# Tuning an antibody against an Arm DNA-binding domain

The target, from an Alistipes Arm DNA-binding domain-containing protein: MKRTTFSVVFFCKKTKLTKKGTAPIYARITTSGRSTEIYTQCRIEPEHWNQRLERCMLRDPVSTQINGILATYRTNILAAYG

The starting antibody Fv: VH: EVKLHQSGAELVNPGASVKISCKAPGYTITSSTIEWVKQRPGHGLEWIGEIYARTGYINYNEKFKDKATFTADTSSNTAYMQLSSLTSDDSAVYYCAKGLLRYWGQGTTVTVSS VL: DIELTQSPSSMYASLGERVTITCKASQDIEFDLNWFQQKPGKSPKTLIYHTDNLKDGVPSRFSGSGSGQDYSLIISSLEFEDMGIYYCLQESETRKTFGGGTKLELK

Predicted structure:
């Protein structure tokens, strides 16, 4: 019996931290053991990112918009891969 | 390890103002959310508000909107809280914190003389 | 404003006991609940954020749980260094509020 495994994980890539104090947020898509990463065009300070919850923990309008963008990415990726 | 350093204790007259500084050597403090907390002797903790200078976001607890003013200076990497029109009720220890209250300063004691 | 009621306001416990401190919110706060420890003369120290996330460097005997309006901090086996005052904080709304604190003393 064969099952296709699929996951989407958002993460803040701290190795790409800039002098402004922010790092890019990527989506890691894994299918059947193979991974690809998509840049979400969002950035946040790593100390404001919660990896367990995969979201920004700030309440300012920009951070709230980032969380909305990430939710949209998740929905679109899940729809594309089923 | 992030260590926040606050300015020293203040003894001030009623009606005066005081400005407390908060600094995190080695980090860009003005690009972080900085929060301020009040603790009076024998009382608990009160959240005063927060500043997130990168986006221009400032959020005061309504109780403190006419008492506290937050600023941040990127050239000195320092956040400030000014308390105005001081009364004895403002005598307290004031803390700054960053990273959504994960790293705290040592506190600044403000004493308003009678 | 969201009110947080901590229980008990103070308590005595023996070394090695399991200690539970509760924090009840006046409305659903959707897991936006943090726990802090403060020892005399010291700054507050963050223990747990967002209900059950243990901050790096905090001993694993501390844990958090809860949902909706009801949250708990648990110390699985009390140690001498755990004496102090414990506070909860909600971040569910733009105005954050602390609980009244729970003083934990050795029996």
């Amino acid at each position: 019996m064969k099952r296709t495994t699929f996951s989407v994980v958002f993460f803040c890539k701290k190795t790409k931290l800039t002098k402004k104090g922010t790092a890019p947020i990527y989506a890691r898509i894994t299918t059947s053991g193979r991974s690809t990463e998509i840049y979400t065009q969002c950035r946040i300070e790593p100390e404001h990112w919660n990896q367990r919850l995969e979201r920004c923990m700030l309440r300012d309008p920009v951070s709230t918009q980032i969380n909305g963008i990430l939710a949209t990415y998740r929905t679109n990726i899940l729809a594309a891969y089923g | 390890e992030v260590k926040l350093h606050q300015s020293g204790a203040e003894l001030v007259n009623p009606g005066a103002s005081v400005k407390i500084s908060c600094k995190a050597p080695g980090y860009t403090i003005t690009s972080s959310t900085i929060e301020w907390v009040k603790q009076r002797p024998g009382h608990g903790l009160e959240w005063i508000g927060e500043i997130y200078a990168r986006t221009g976001y400032i959020n005061y607890n309504e109780k403190f909107k006419d008492k506290a003013t937050f600023t941040a200076d990127t050239s000195s990497n320092t956040a400030y809280m000014q308390l105005s029109s001081l009364t004895s009720d403002d005598s307290a220890v004031y803390y700054c914190a960053k990273g959504l209250l994960r790293y705290w300063g040592q506190g600044t004691t403000v004493t308003v003389s009678s | 404003d969201i009110e947080l009621t901590q229980s008990p306001s103070s308590m005595y416990a023996s070394l090695g006991e399991r200690v539970t401190i509760t924090c009840k919110a006046s409305q659903d706060i959707e897991f936006d609940l943090n726990w802090f420890q403060q020892k005399p003369g010291k700054s507050p120290k963050t223990l747990i954020y967002h209900t059950d996330n243990l901050k790096d460097g905090v001993p694993s005997r501390f844990s958090g749980s809860g949902s909706g309006q009801d949250y708990s901090l648990i110390i699985s086996s009390l140690e001498f260094e755990d004496m102090g005052i414990y506070y909860c904080l909600q971040e569910s709304e733009t105005r954050k509020t602390f609980g009244g604190g729970t003083k934990l003393e050795l029996k």

All structures and outcomes here are computational predictions, not measurements. Numbering is sequential along each chain. Antibody residues are labelled heavy or light, and the rest belong to the target.

The site runs mainly from Glu45 to Ser63, with Glu47, His48 and Pro61 to Ser63 in helices and the remainder in loops. It offers acids (Glu45, Glu47, Asp60), hydrophobic side chains (Leu53, Met57, Leu58) and arginines (Arg52, Arg55, Arg59). Initially, the heavy chain covers the acids and Leu58, while the light chain meets Arg55 and Arg59.

## 1. Heavy T33V

Heavy Thr33, in CDR-H1, rests on Leu58 and hydrogen-bonds to His48 through its own backbone. What happens if its hydroxyl becomes a methyl?

The modelled interface improves, and valine is kept. Both contacts persist, so a nonpolar side chain probably suits the neighbouring leucine better.

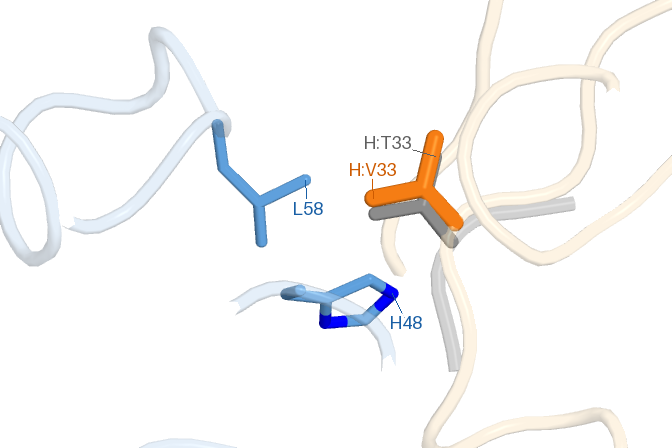
Heavy T33V near His48 and Leu58, with the old side chain gray, the new one orange and target residues blue. Dashes in these pictures mark polar contacts in a single prediction; the text counts only contacts that most of the models share.

## 2. Heavy V33P

Heavy Val33 retains those contacts. How does proline, which has no backbone NH, fare?

It is predicted to bind better and is carried forward. The His48 bond disappears, Leu58 packing remains, and the pose shifts: heavy Tyr52 leaves Glu45 for Arg59, while heavy Arg54 trades Glu45 for Asp60. This rearrangement may explain the gain.

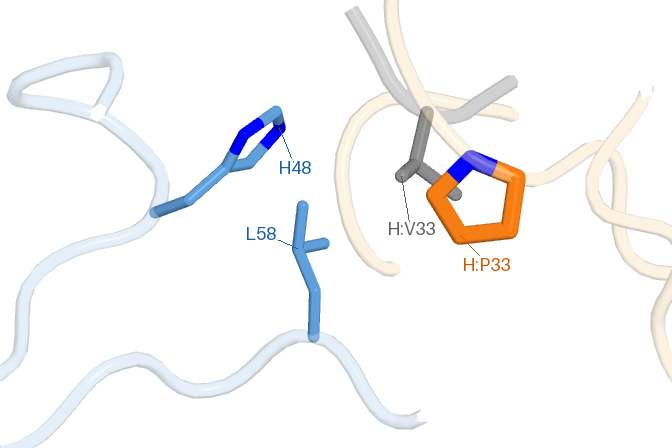
Heavy V33P beside His48 and Leu58.

## 3. Heavy S31R

Heavy Ser31 only grazes Glu45 and His48. What does a long, positive side chain do here?

Predicted binding is essentially unchanged, so serine stays. The arginine forms a salt bridge with Glu47, lies against Gly21 and Glu45, and bonds to the Gly21 backbone. These additions bring no evident benefit.

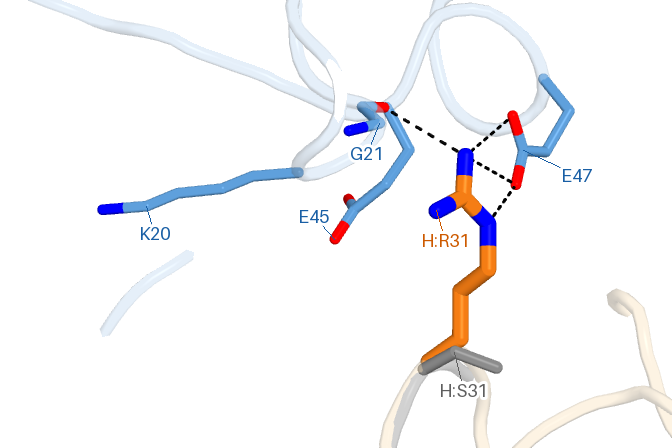
Heavy S31R with Lys20, Gly21, Glu45 and Glu47.

## 4. Heavy S32N + Y52F + T55I + R102S

Heavy Ser32 brushes His48. Heavy Tyr52 covers Leu58 to Asp60 and bonds to the Arg59 backbone, heavy Thr55 bonds to Asp60 and touches Val62, and heavy Arg102 bonds to the Glu47 backbone. Can all four be exchanged?

The modelled interface deteriorates sharply, leaving no reliable pose. Losing several hydrogen-bonding groups is a plausible cause, though no substitution can be singled out.

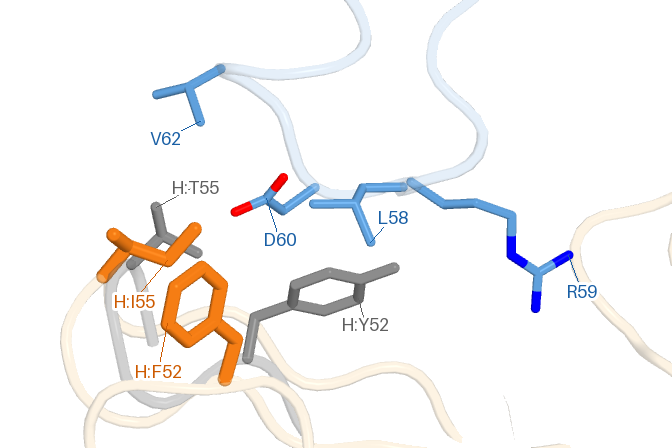
Heavy T55I + Y52F overlaid on the earlier pose, near Leu58, Arg59, Asp60 and Val62.

## 5. Heavy G56D

Heavy Gly56, in CDR-H2, has no persistent target contact. Does an acid here matter?

The modelled interaction holds steady, and glycine remains. Aspartate does not engage the target either.

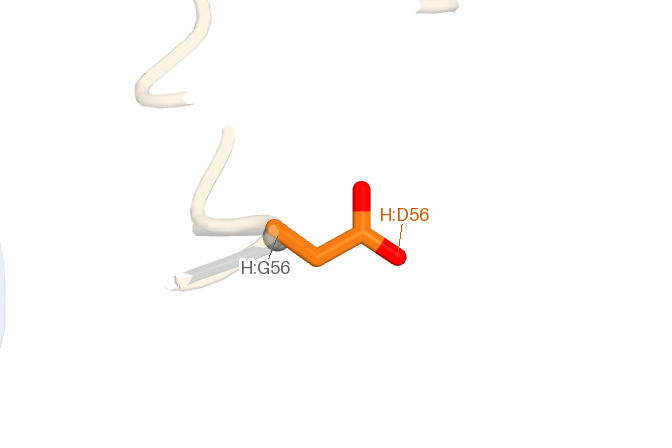
Heavy G56D, with no target residue close enough to show.

## 6. Heavy Y57R

Heavy Tyr57 lies across Arg59, Asp60 and Pro61. How does arginine compare, with an acid so close?

This candidate is predicted to bind far more weakly, and its placement becomes uncertain. The flat ring probably supplies packing that a flexible side chain cannot, and the added charge may repel Arg59.

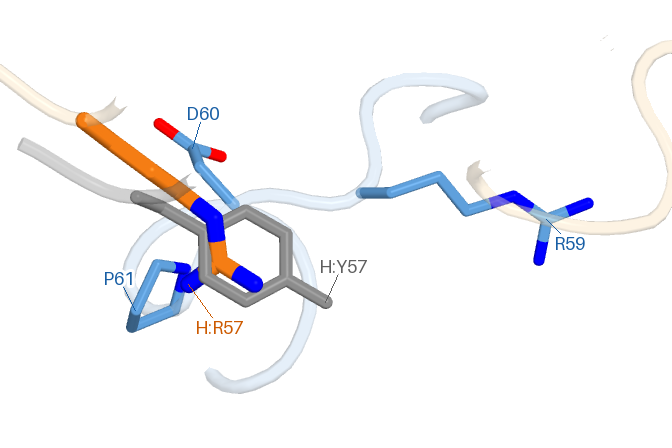
Heavy Y57R beside Arg59, Asp60 and Pro61.

## 7. Light T94W

Light Thr94, in CDR-L3, bonds to Arg59 through its own backbone. What does a bulky ring change?

Predicted binding hardly moves, and threonine stays. Tryptophan makes the same bond, which needs no particular side chain.

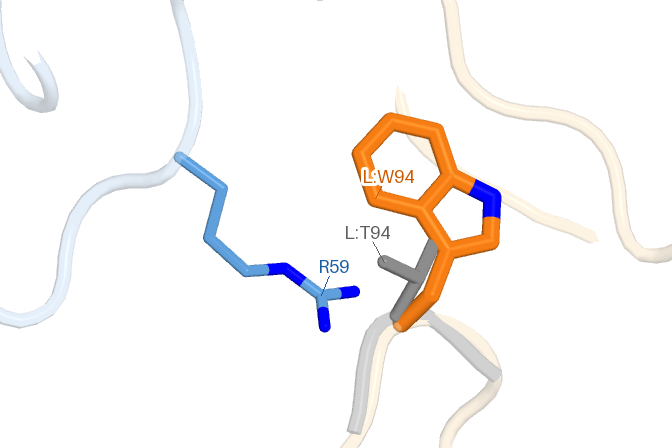
Light T94W next to Arg59.

## 8. Heavy Y52H + R54P + light D52F + E93D

Heavy Tyr52 covers Leu58 to Asp60, and heavy Arg54 pairs with Asp60 and bonds to Ser63. Light Asp52 pairs with the target's Arg52, while the light Glu93 backbone bonds to Arg59. What follows from replacing them together?

The changes are predicted to destabilize the complex severely, and no dependable pose emerges. Removing salt bridges from both chains while shrinking a central ring probably costs too much.

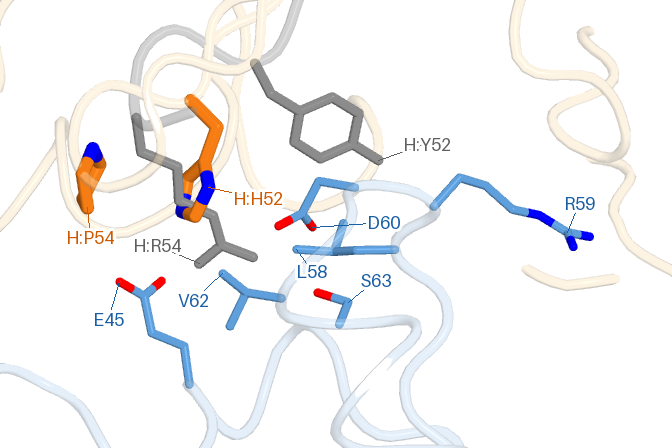
Heavy Y52H + R54P with Glu45, Leu58, Arg59, Asp60, Val62 and Ser63.

## 9. Heavy L100A + light E30L + F31L + R95Y

Heavy Leu100, in CDR-H3, sits against His48 and Leu58, and light Phe31 against Arg52. Light Glu30 and light Arg95 only skim Leu53 and Arg59, respectively. How does this reshaped surface fit?

The modelled interaction gets much weaker, with no trustworthy pose. Trimming heavy Leu100 and light Phe31 may leave gaps, but their effects cannot be separated from the others.

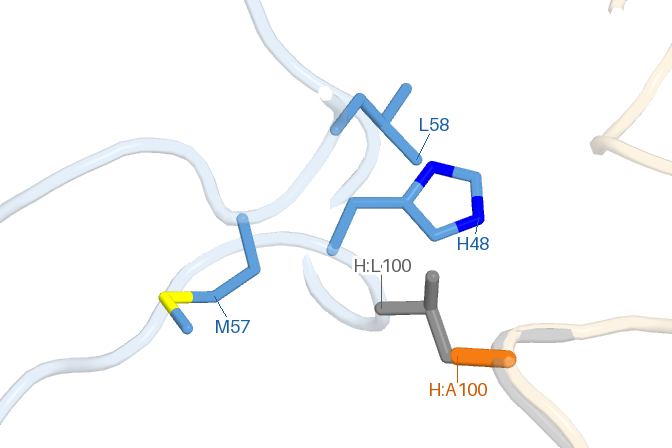
Heavy L100A superimposed on the earlier pose, with His48, Met57 and Leu58.

## 10. Heavy S32E + Y52L + Y57D + light T94V

Heavy Tyr52 and heavy Tyr57 together span Leu58 to Pro61. Heavy Ser32 brushes His48, and the light Thr94 backbone bonds to Arg59. Can acids and aliphatic side chains take over?

The candidate is predicted to bind far worse and cannot be placed with confidence. Losing heavy Tyr57 was already costly alone, and the new acids may also repel the target's own.

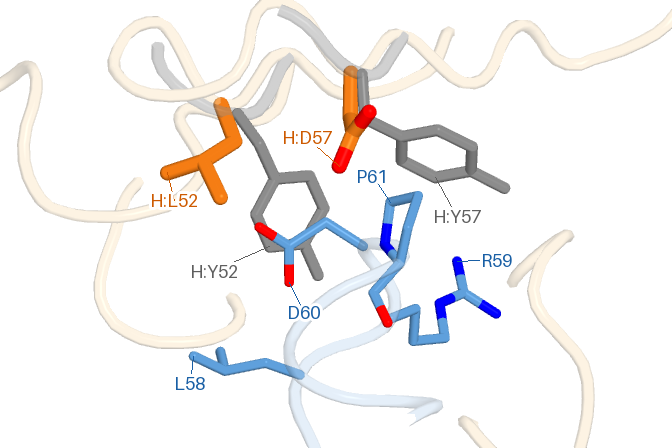
Heavy Y52L + Y57D laid over the earlier pose, near Leu58, Arg59, Asp60 and Pro61.

## 11. Heavy E50Q + R102N + light E30I + D32I

Heavy Glu50 pairs with Arg59, and heavy Arg102 bonds to the Glu47 backbone. Light Glu30 and light Asp32 graze Leu53, the latter also Asn50 and Met57. What if all four lose their charge?

The modelled interface deteriorates. Both isoleucines pack on Leu53, and light Ile32 reaches Met57. However, both heavy-chain interactions vanish, as does the bond from light Thr94 to Arg59. The added packing apparently fails to repay these polar losses.

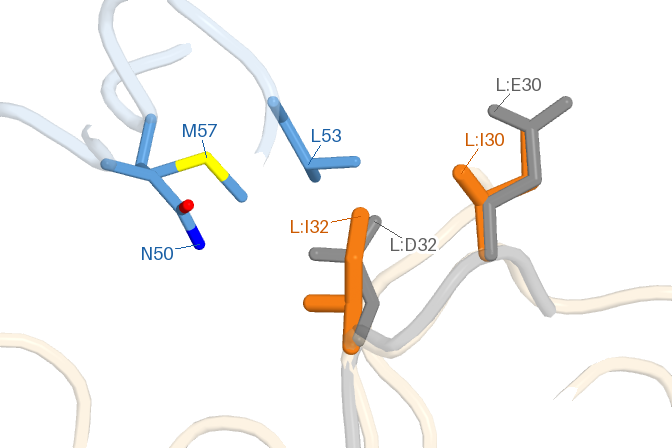
Light D32I + E30I with Asn50, Leu53 and Met57.

## 12. Heavy S31R + T55S + G56D + light T94L

Heavy Ser31 skims Glu45 and His48, heavy Thr55 contacts Asp60 and Val62, heavy Gly56 is free, and the light Thr94 backbone holds Arg59. What do two familiar substitutions do alongside two new ones?

Together they are predicted to stabilize the complex, and all are kept. Heavy Arg31 pairs with Glu47 and touches Glu45, while heavy Ser55 bonds to and nestles against Asp60. Heavy Asp56 stays free, and light Leu94 preserves the backbone bond. Since S31R and G56D were neutral alone, the gain may lie in the other two or in the combination.

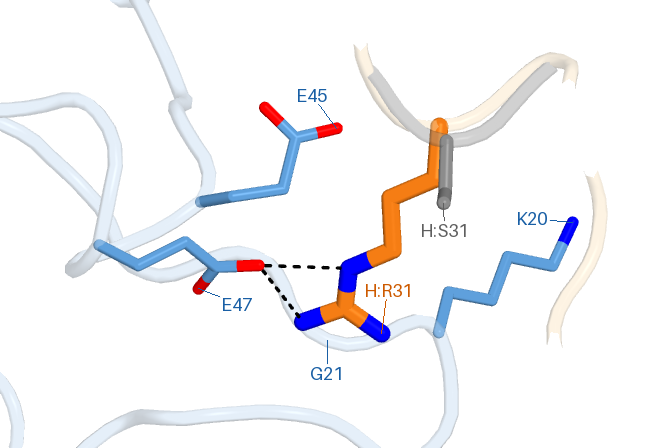
Heavy S31R amid Lys20, Gly21, Glu45 and Glu47.

## 13. Light E30I

Light Glu30, in CDR-L1, is at the fringe of Leu53. What does isoleucine do on its own?

The modelled interface is about the same, so glutamate stays. This time isoleucine makes only glancing contact with Leu53.

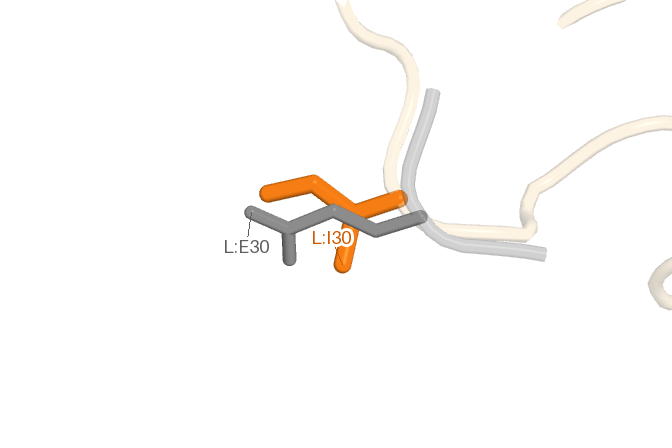
Light E30I, with no target residue near enough to draw.

## 14. Light E93K

Light Glu93 bonds to Arg59 through its own backbone. Does reversing its charge matter?

Predicted binding stays level, and the substitution is not adopted. The backbone bond survives, although light Asp32 loses a salt bridge with Arg55 and light Lys96 leaves Arg59.

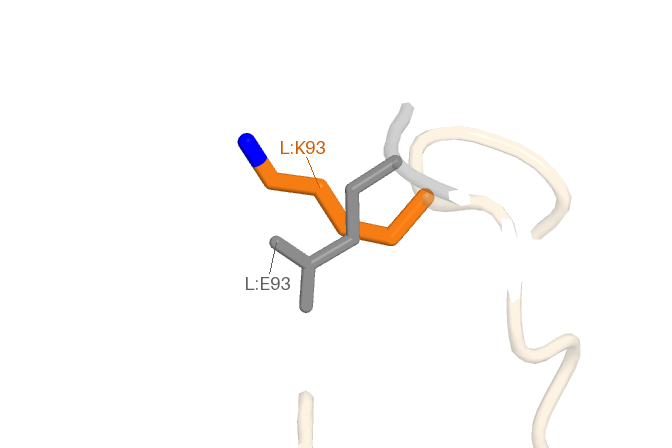
Light E93K, with no target residue within drawing range.

## 15. Heavy T28S + S32T + light E93K + R95P

Heavy Thr28 and light Arg95 have no lasting contacts here, heavy Ser32 brushes His48, and light Glu93 has its backbone bond to Arg59. How does this set fare?

It is predicted to bind more tightly and becomes the best design so far. Heavy Thr32 bonds to His48, and light Glu30 pairs with Arg55. Arg59 now bonds to the backbones of light Glu91 and light Ser92, releasing those of light residues 93 and 94 and its salt bridge with heavy Glu50. Heavy Ser28 and light Pro95 stay off the target, though proline may reshape CDR-L3. The credit cannot be divided.

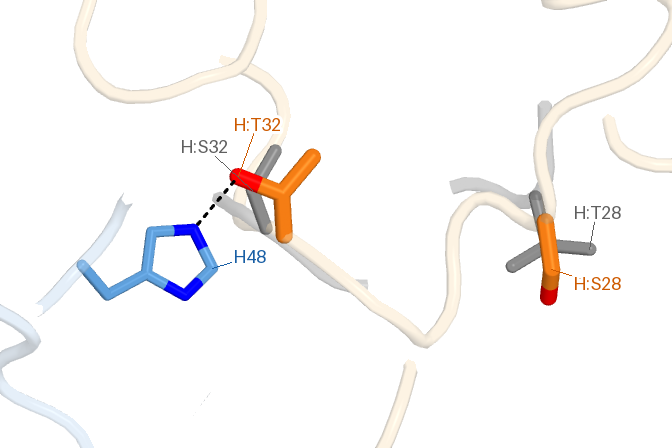
Heavy S32T + T28S with His48.

## 16. Heavy R31Y + R54H + light H50S + L94W

Heavy Arg31 pairs with Glu47, and heavy Arg54 with Glu45 and Asp60, besides bonding to Ser63. Light His50 lies on and bonds to Asn50, and light Leu94 rests on Arg59. Can three rings and a serine stand in?

The modelled interaction gets far weaker. Heavy Tyr31 merely grazes Leu58, heavy His54 and light Trp94 lose contact, and light Ser50 retains only the hydrogen bond. Heavy Lys98 picks up Glu47, but the missing arginines probably leave the acidic patch poorly matched.

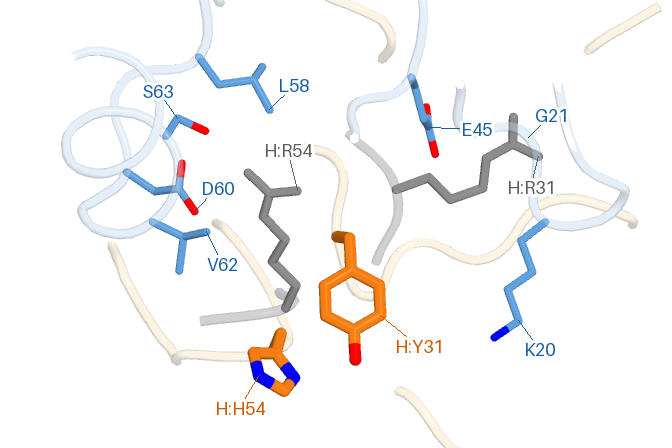
Heavy R31Y + R54H with Lys20, Gly21, Glu45, Leu58, Asp60, Val62 and Ser63.

## 17. Heavy R31S + light K96R

Heavy Arg31 pairs with Glu47, while light Lys96 has no regular partner. What if one chain gives up an arginine and the other gains one?

The candidate is predicted to bind worse. Serine forfeits the salt bridge, and light Arg96 brings positive charge close to Arg59. Either could contribute, but the earlier neutrality of heavy S31R makes repulsion a reasonable suspect.

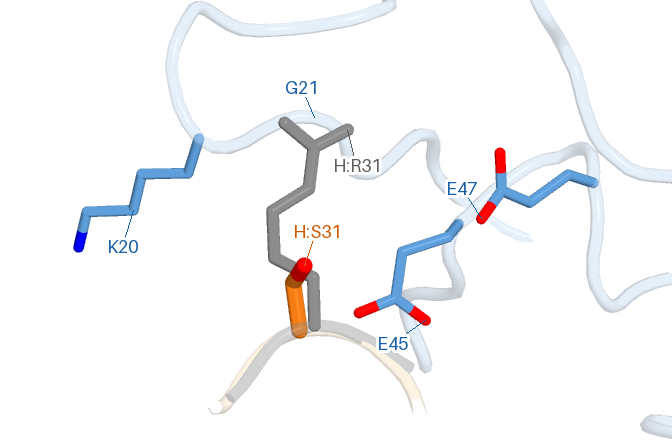
Heavy R31S near Lys20, Gly21, Glu45 and Glu47.

## 18. Heavy P33A + G99N

Heavy Pro33 rests on Leu58, and heavy Gly99 has no stable contact. What comes of shrinking one and enlarging the other?

The modelled interface improves, and both are kept. Alanine leaves Leu58, but asparagine bonds to His48, heavy Leu100 reaches Met57, and heavy Arg54 settles on Val62. These gains plausibly outweigh the lost packing, though neither substitution is tested alone.

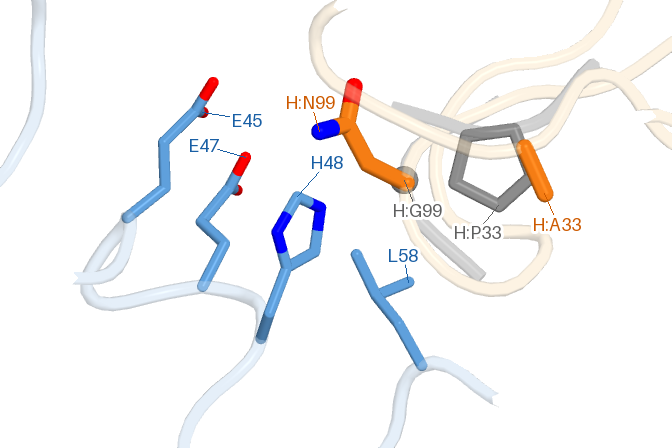
Heavy P33A + G99N with Glu45, Glu47, His48 and Leu58.

## What this target favors

The best design overall is: VH: EVKLHQSGAELVNPGASVKISCKAPGYSITRTAIEWVKQRPGHGLEWIGEIYARSDYINYNEKFKDKATFTADTSSNTAYMQLSSLTSDDSAVYYCAKNLLRYWGQGTTVTVSS VL: DIELTQSPSSMYASLGERVTITCKASQDIEFDLNWFQQKPGKSPKTLIYHTDNLKDGVPSRFSGSGSGQDYSLIISSLEFEDMGIYYCLQESKLPKTFGGGTKLELK

It carries heavy T28S + S31R + S32T + T33A + T55S + G56D + G99N and light E93K + T94L + R95P. It is predicted to bind far better than the starting antibody, with a confidently modelled interface.

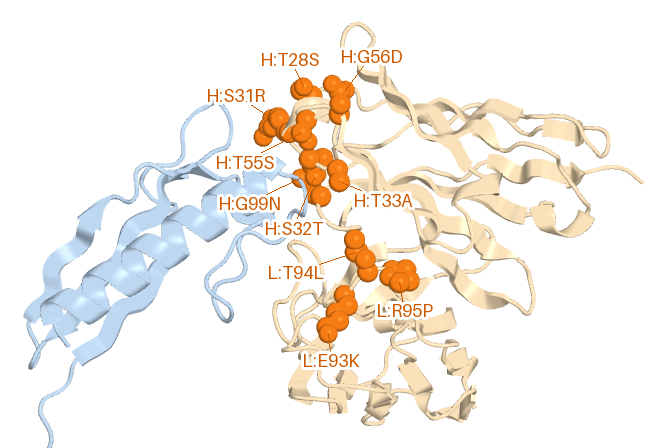
The final complex, with the target pale blue, the antibody pale orange and side chains that differ from the start as orange spheres.

The predictions favor aromatic cover over Leu58 to Pro61, most clearly from heavy Tyr57 and probably also heavy Tyr52, with hydrophobic heavy Leu100 against His48, Met57 and Leu58. They favor compact polar partners for His48 at heavy 32 and 99, and a small nonpolar residue at heavy 33. The acidic patch is met by arginines: in the final model, heavy Arg31 pairs with Glu45, heavy Arg54 with Asp60, and heavy Arg102 bonds to the Glu47 backbone.

On the light chain, acids at 30 and 52 meet the target's Arg55 and Arg52, while the CDR-L3 backbone holds Arg59. Much of this evidence comes from combined substitutions. Within that limit, the predictions argue against removing the CDR-H2 tyrosines, trading several charged contacts for neutral side chains, or crowding Arg59 with positive charge.